A helical surface that mixes positive charges with small or hydrophobic residues poses two chemical problems at once: a binder must accommodate long arginine and lysine side chains while covering the nonpolar patches between them. The site considered here, on a DUF5659 domain-containing protein from Spirochaetia, is such a surface, and the binder is a nanobody (VHH).

Target sequence: MEERVITTDLYEGAYYLCRGAQLANVAGKKWNGKIACELTFSSPQMAELQISFFKGEALVNLLTFRRMFGQVHALTYKEKRRCQNILKNGGSL

Starting nanobody: QVQLQESGGGLVQAGGSLRLSCKASGITVSSYLLTWYRQAPGKERELVALIFTDGGTLTVDSVKGRFTISRDNVQNTVYLEMNNLKPEDTAVYYCNADNMDTGEEYWGQGTQVTVSS

Predicted complex (target, then binder):
């Protein structure tokens, strides 16, 4: 029923929001000494949306995309900040 | 001094509703990225919903259609309306205000929500 895609790409994430996908999860992970923010999106059509994005067939309204990109950027900012605080205090991700 | 004070938590039966409030002082809520997080015992704090400075909102999949974040700029207050509550929604709920441009971040002290089956 619902399909899921995980991505760290802000453009891909913004595209999914433009197409009505739901944010299922946000998780920072340590990767090669840095924090990567994994965004999980869900929709009945996530596989189709992902294919459209990578085939260069993703069409969106420009202003909607600008807003969605700003939202995805803010999401990753907040999650990276949360993770940095955990690491600063001696915790593990 | 900046303060975020959550209220409206409590004990409720499954299927019930609660409305959480986060009253801000020392900041203007419309200038901040406003977020509700929750943390159940033994689990990591997790994002539930956000309202962006442009007024757009986003909720995580697990609460979509049940929870609604909103903001009242006159009362300088952020709300989380929670409907059709489930035992898995049991957690301490935290209000967070973040200004990405200045790096300012503020947390409330949390309010307990307990949903009994």
């Amino acid at each position: 029923m619902e399909e899921r895609v995980i991505t760290t790409d802000l453009y891909e994430g913004a595209y999914y929001l433009c197409r009505g996908a739901q944010l299922a999860n946000v998780a920072g992970k340590k990767w090669n000494g840095k924090i990567a923010c994994e965004l999980t999106f869900s929709s009945p059509q996530m596989a189709e949306l992902q294919i459209s994005f990578f085939k260069g067939e993703a069409l969106v309204n420009l202003l909607t995309f600008r807003r969605m990109f700003g939202q995805v950027h803010a999401l990753t900012y907040k999650e990276k900040r949360r993770c940095q605080n955990i690491l600063k205090n001696g915790g593990s991700l | 001094q900046v303060q975020l004070q959550e209220s409206g938590g409590g004990l409720v039966q499954a299927g019930g509703s609660l409305r959480l409030s986060c009253k801000a002082s020392g900041i203007t809520v419309s200038s901040y990225l406003l977020t509700w997080y929750r943390q159940a015992p033994g689990k990591e704090r997790e994002l539930v919903a956000l309202i962006f400075t442009d007024g757009g909102t986003l909720t995580v999949d697990s609460v979509k259609g049940r929870f609604t974040i909103s903001r009242d700029n006159v009362q300088n207050t952020v709300y989380l309306e929670m409907n059709n509550l489930k035992p898995e929604d049991t957690a301490v709920y935290y209000c967070n205000a973040d200004n990405m441009d200045t790096g300012e971040e503020y947390w409330g002290q949390g309010t307990q929500v307990t949903v009994s089956s």

All structures are computed models, and the binding outcomes are predictions drawn from them, not measurements. Numbering runs sequentially along each chain and follows no antibody scheme. The helical site spans target Arg67 to Arg81, with Gln22 and Leu23 on a nearby strand. Each mutant is made from and compared with the current lead, initially the starting nanobody.

## Mutant 1: F52Q and G56N

In the binder's CDR2, Phe52 rests against target Gln71 and Ala74, while Gly56 only grazes Arg67 and Gln71. The predicted result for F52Q with G56N is an improvement, and this mutant becomes the current lead. The pose shifts: Gln52 lies on target Gly70 and Ala74, and Asn56 hydrogen-bonds to the backbone of target Arg67. Binder Thr57 and Leu58 also engage target Gln71. Together these gains may outweigh the lost salt bridge between binder Asp54 and target Arg67.

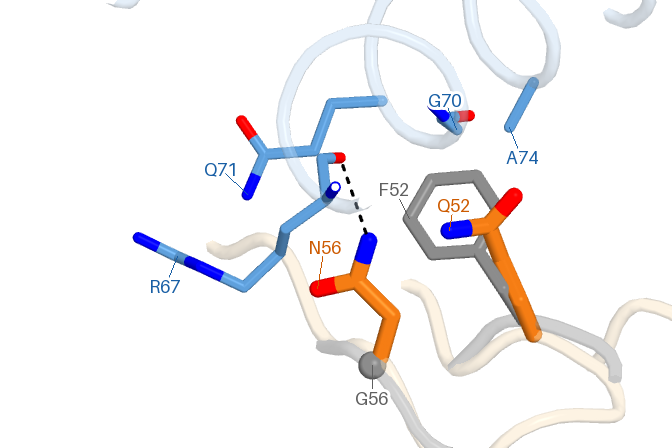
F52Q and G56N near target Arg67, Gly70, Gln71 and Ala74, with the old binder overlaid on the new pose (old side chains gray, new ones orange, target residues blue). These views use one predicted model apiece and draw its polar contacts as dashes; the text goes by what most predictions agree on, which may be fewer bonds.

## Mutant 2: L33F

Binder Leu33, in CDR1, contacts target Ala74, Tyr77 and Lys78. Variant L33F behaves in the model as a compromised binder. Phe33 misses Tyr77, and the shifted pose takes binder Leu50 and Gln52 off target Ala74. The ring is probably too bulky for this central position.

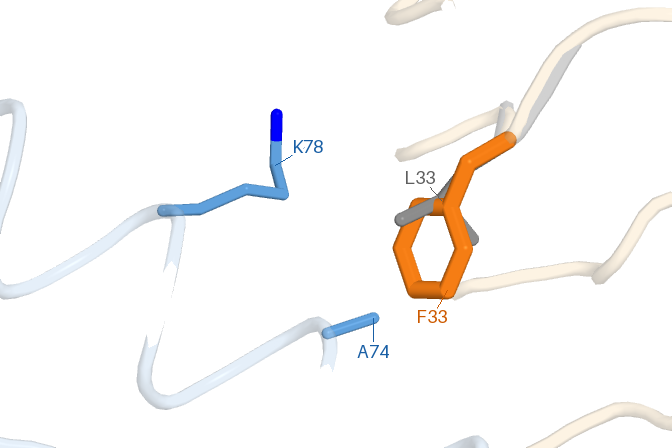
L33F beside target Ala74 and Lys78, with the old binder overlaid on the new pose.

## Mutant 3: N56G and M100A

Binder Asn56 bonds to the target's Arg67 backbone, and Met100 in CDR3 lies against target His73 and Tyr77. For N56G with M100A, the computed call is far worse. Gly56 makes no stable contact, and Ala100 reaches only Tyr77. Trimming both side chains likely loosens two loops at once, though their shares cannot be separated.

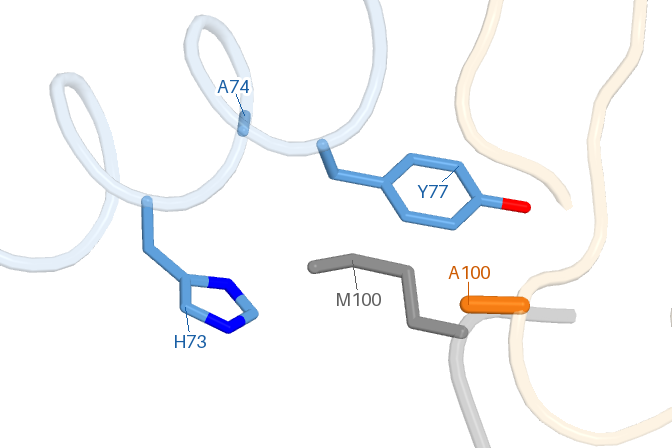
M100A with target His73, Ala74 and Tyr77.

## Mutant 4: G103D and E105D

In CDR3, the Gly103 backbone hydrogen-bonds to target Arg81, and Glu105 forms salt bridges with target Lys78 and Arg81. The prediction for G103D with E105D is a large setback. Both aspartates pair with Arg81, and Asp103 bonds to target Tyr77, but the backbone bond and the bridge to Lys78 disappear. Extra negative charge apparently cannot replace glutamate's reach or glycine's backbone freedom.

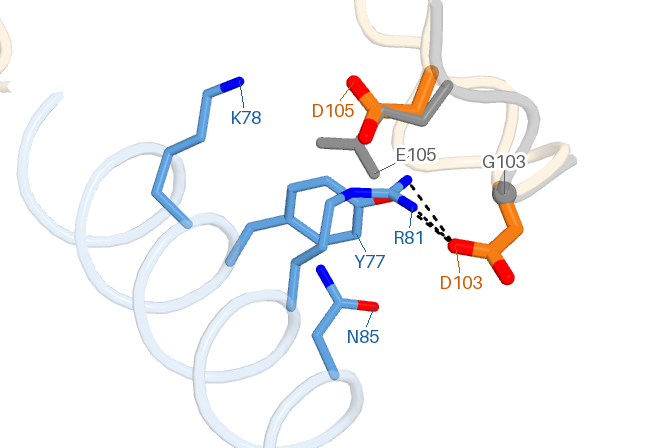
G103D and E105D with target Tyr77, Lys78, Arg81 and Asn85.

## Mutant 5: L50W

Leu50, in CDR2, touches target Ala74. Variant L50W is modelled as a weaker binder. Trp50 spreads over target Ala74, Leu75 and Lys78, but binder Leu33 and Gln52 both lose Ala74. The indole seems to gain its contacts by crowding out its neighbours.

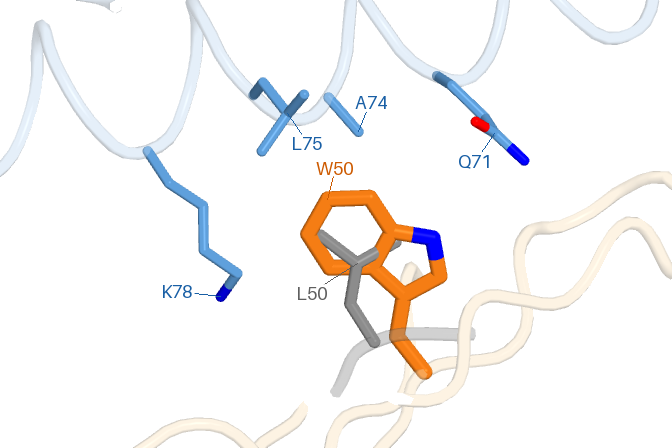
L50W with target Gln71, Ala74, Leu75 and Lys78.

## Mutant 6: L33F and L50F

Binder Leu33 and Leu50 meet at target Ala74, with Leu33 also reaching Tyr77 and Lys78. The predicted call on L33F with L50F is worse. Phe33 again lacks Tyr77, Phe50 sits on target Gln71 and Leu75, and binder Gln52 leaves Gly70 and Ala74. Despite a new salt bridge from binder Asp61 to target Arg4, the result again suggests limited room around Ala74.

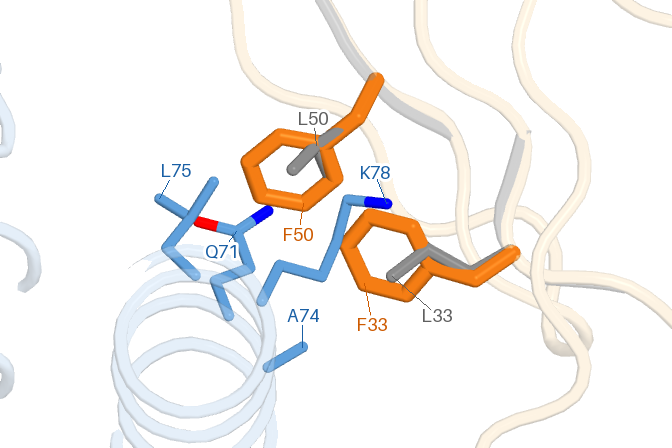
L33F and L50F near target Gln71, Ala74, Leu75 and Lys78, with the old binder overlaid on the new pose.

## Mutant 7: L58D and G103L

Leu58 in CDR2 covers target Gln71 and Leu75, while binder Gly103 bonds to Arg81 through its backbone. In summary, L58D with G103L is a predicted setback. Asp58 scarcely reaches either former partner, and Leu103 trades the hydrogen bond for contact with target Tyr77. A carboxylate is probably a poor neighbour for Leu75, although either substitution could be responsible.

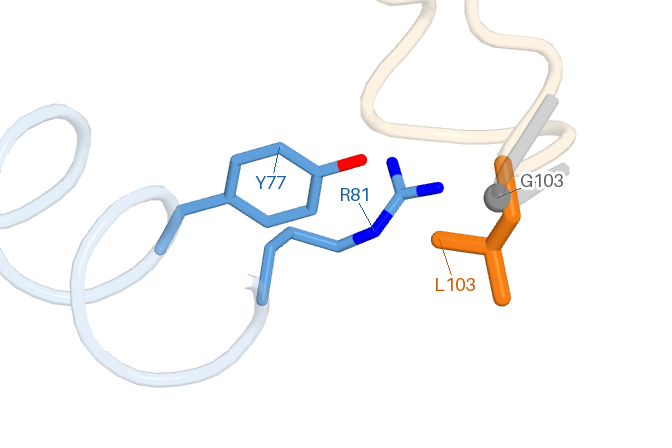
G103L with target Tyr77 and Arg81.

## Mutant 8: N99L

Asn99 in CDR3 only brushes target Tyr77. Variant N99L is expected to be a poorer binder. Leu99 has no persistent target contact, and the adjacent Met100 loses target His73. The effect may be indirect, with asparagine helping to shape the loop.

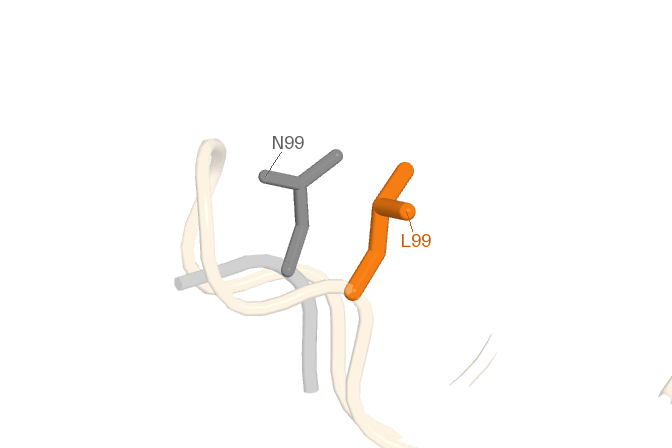
N99L, with no target residue near enough to be drawn.

## Mutant 9: T35Y and N99M

Thr35 in CDR1 and Asn99 in CDR3 make glancing contact with target Lys78 and Tyr77, respectively. For T35Y with N99M, the modelled call is worse. Tyr35 now presses on Lys78, while Met99 stays marginal. Binder Leu33 loses Lys78, and binder Leu50 and Gln52 lose target Ala74. Crowding by tyrosine is plausible, as is a cost of replacing Asn99.

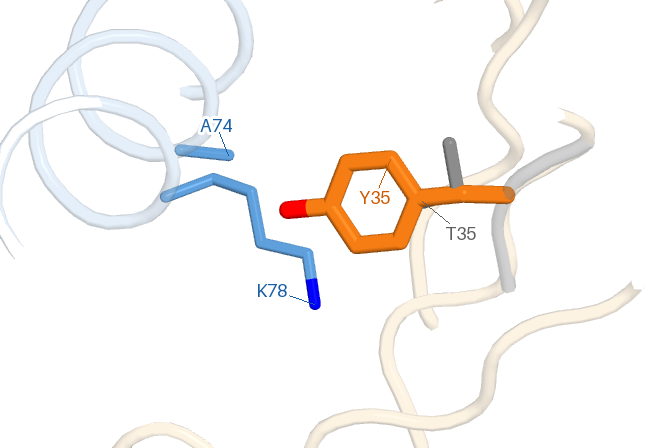
T35Y beside target Ala74 and Lys78, with the old binder overlaid on the new pose.

## Mutant 10: N99I and M100V

Binder Asn99 sits at the edge of target Tyr77, and binder Met100 spans His73 and Tyr77. The computed result for N99I with M100V is a severe setback. The nanobody cannot be placed reliably, so there are no new contacts to interpret. Two consecutive β-branched residues might distort CDR3.

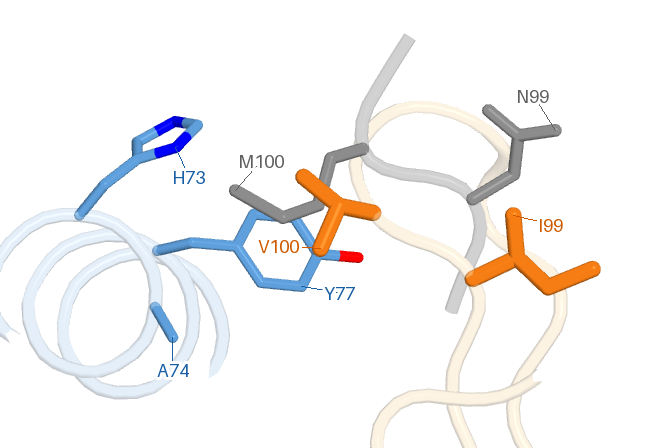
N99I and M100V with target His73, Ala74 and Tyr77.

## Mutant 11: D98E and N99T

Asp98 in CDR3 hydrogen-bonds to target Tyr77 and forms salt bridges with Lys78 and Arg81; its neighbour Asn99 merely skims Tyr77. The variant carrying D98E and N99T is predicted to be a badly compromised binder. No dependable pose emerges. Because the charge is conserved, the likely causes are glutamate's extra length, a disturbed loop at position 99, or both.

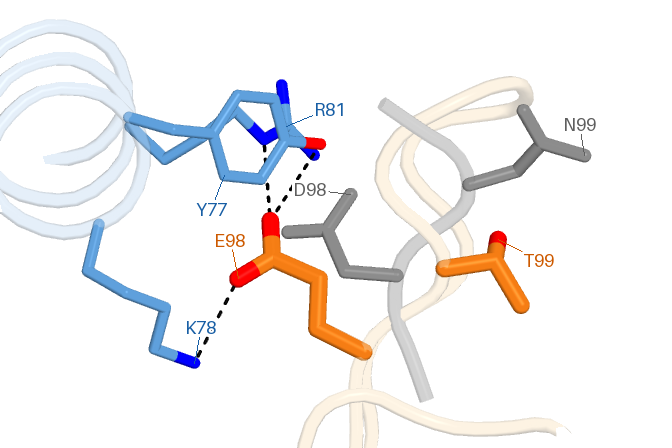
D98E and N99T with target Tyr77, Lys78 and Arg81.

## Mutant 12: M100H

Binder Met100 rests on the aromatic target residues His73 and Tyr77. The computed call for M100H is worse. His100 retains only Tyr77, with no contact changes elsewhere. A flexible, nonpolar methionine probably spans the pair better than a rigid, polar imidazole.

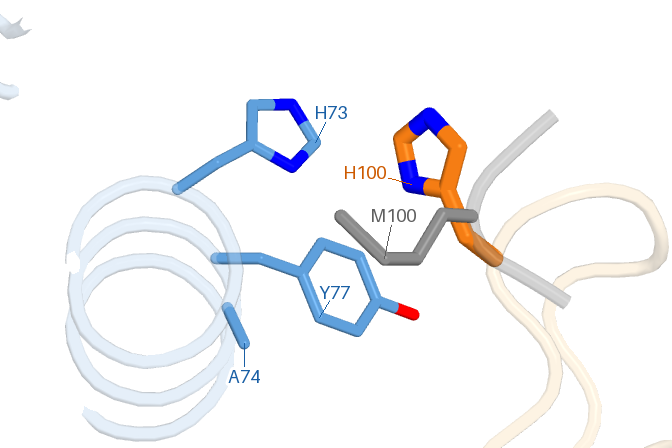
M100H with target His73, Ala74 and Tyr77.

## Mutant 13: L58T and D98K

Binder Leu58 contacts target Gln71 and Leu75, and binder Asp98 engages Tyr77, Lys78 and Arg81. L58T with D98K amounts to a major predicted setback. The pose is too uncertain to read. Lysine at position 98 would plausibly repel the two basic target residues, although the smaller Thr58 may also contribute.

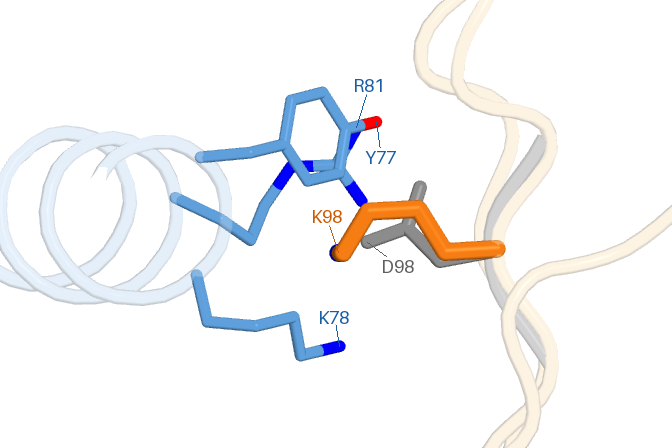
D98K near target Tyr77, Lys78 and Arg81, with the mutant overlaid on the earlier design's pose.

## Mutant 14: N56S

Binder Asn56 lies against target Arg67 and hydrogen-bonds to its backbone. Variant N56S behaves as a weaker binder in the prediction. Ser56 still touches Arg67 but loses the bond, presumably because it is too short. A new salt bridge between binder Glu44 and target Arg82 does not appear to compensate.

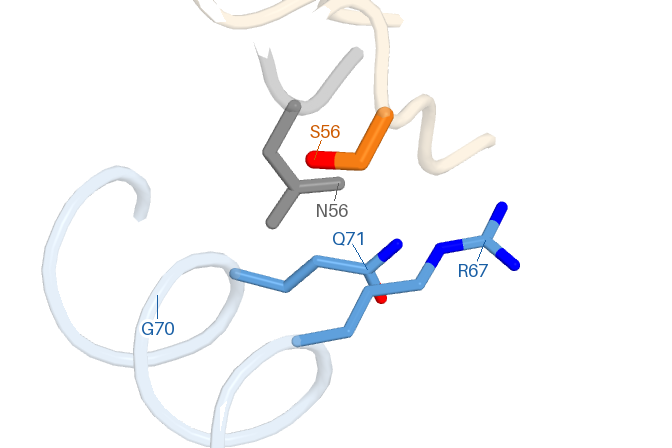
N56S with target Arg67, Gly70 and Gln71.

## Mutant 15: T57A

Thr57 in CDR2 uses its backbone to hydrogen-bond to target Gln71. For T57A, the predicted call is better, and it joins F52Q and G56N in the current lead. Ala57 keeps the bond. Binder Asn56 gains a hydrogen bond to Gln71 and framework Leu47 reaches target Leu75 and Lys78, while binder Leu33 loses Ala74. The smaller side chain may let CDR2 settle, but similar gains occur in unfavorable mutants, so the contacts are an incomplete explanation.

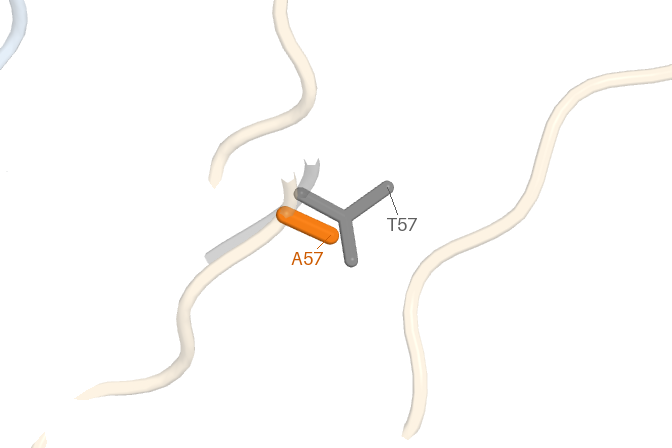
T57A, with no target residue near enough to be drawn.

## Mutant 16: Q52L and L58F

In the current lead, Gln52 touches target Gly70 and Ala74 and bonds to the Gly70 backbone, while binder Leu58 covers Gln71 and Leu75. The variant with Q52L and L58F is modelled as an improved binder and becomes the current lead. Leu52 keeps both partners without the hydrogen bond, and Phe58 adds target Leu23. Binder Leu33 trades target Tyr77 for Ala74, and binder Leu50 gains Leu75. Broader hydrophobic coverage is the likely benefit, though neither substitution is tested alone.

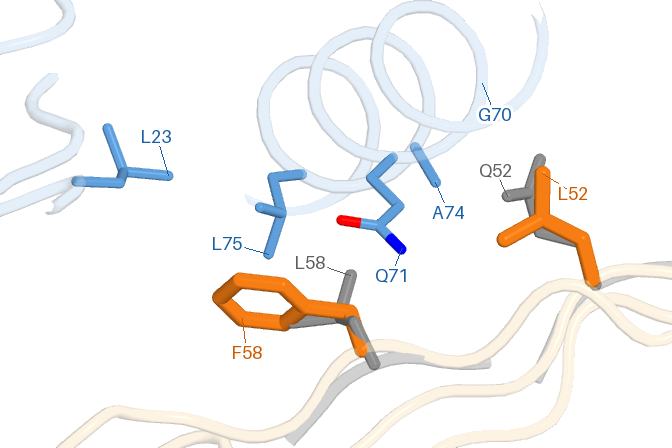
Q52L and L58F with target Leu23, Gly70, Gln71, Ala74 and Leu75.

## Mutant 17: T35S and L52R

Binder Thr35 lightly contacts target Lys78, and binder Leu52 covers Gly70 and Ala74. The prediction for T35S with L52R is a setback. Ser35 remains peripheral, and Arg52 keeps both partners while bonding to the Gly70 backbone. However, binder Leu47 loses target Leu75 and Lys78, and binder Phe58 loses Leu23. The hydrogen bond seems to be worth less than this packing.

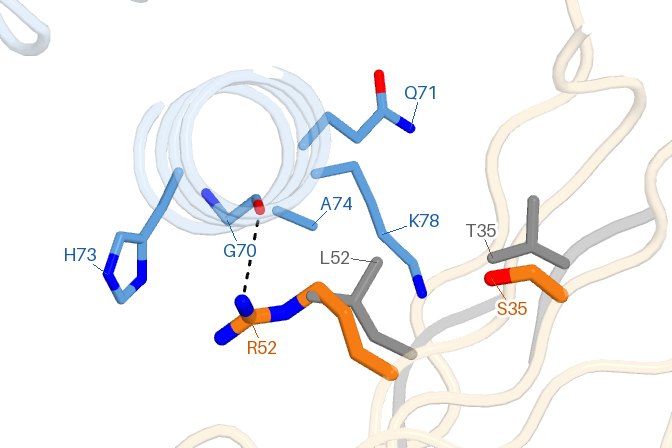
T35S and L52R with target Gly70, Gln71, His73, Ala74 and Lys78.

## The final design and the target's preferences

The best design is mutant 16, which has a confidently modelled interface and is predicted to bind far better than the starting nanobody. Its net substitutions, all in CDR2, are F52L, G56N, T57A and L58F.

Final nanobody: QVQLQESGGGLVQAGGSLRLSCKASGITVSSYLLTWYRQAPGKERELVALILTDGNAFTVDSVKGRFTISRDNVQNTVYLEMNNLKPEDTAVYYCNADNMDTGEEYWGQGTQVTVSS

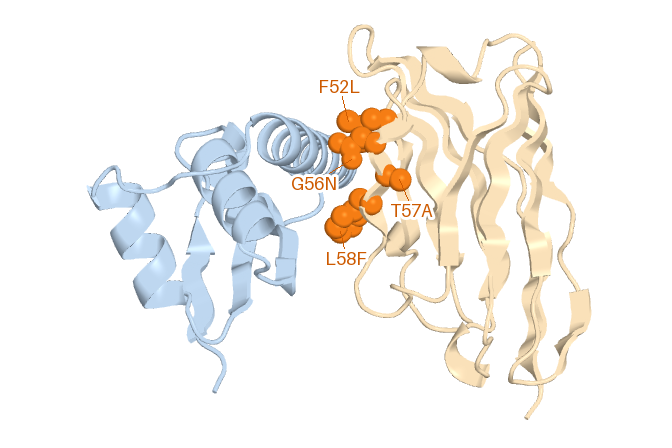
The whole final complex, with the target pale blue, the binder pale orange and the side chains that differ from the start as orange spheres.

At the basic patch formed by target Lys78 and Arg81, the predictions favor precisely placed carboxylates. Binder Asp98 and Glu105 each bridge both charges, supported by hydrogen bonds from Asn96 and the Gly103 backbone. In the same loop, they favor asparagine at 99 and a long, flexible methionine at 100 across target His73 and Tyr77.

Around target Gly70, Ala74 and Leu75, they favor medium-sized aliphatic side chains, namely leucines at binder positions 33, 50 and 52, with framework Leu47 and Tyr37 lying against target Lys78. A ring is accommodated at binder position 58, where it reaches target Leu23. Near target Arg67 and Gln71, the preferred arrangement is a hydrogen-bonding asparagine at binder position 56 followed by a small alanine.

The predictions disfavor aromatic bulk at binder positions 33 and 50, shortening residue 56, and replacing Asn99 or Met100. On the evidence of paired substitutions only, they also argue against small polar residues at 58, replacing Gly103, and changing the length or charge of the CDR3 acids. Throughout, they tend to favor new contacts that leave the neighbouring packing largely intact.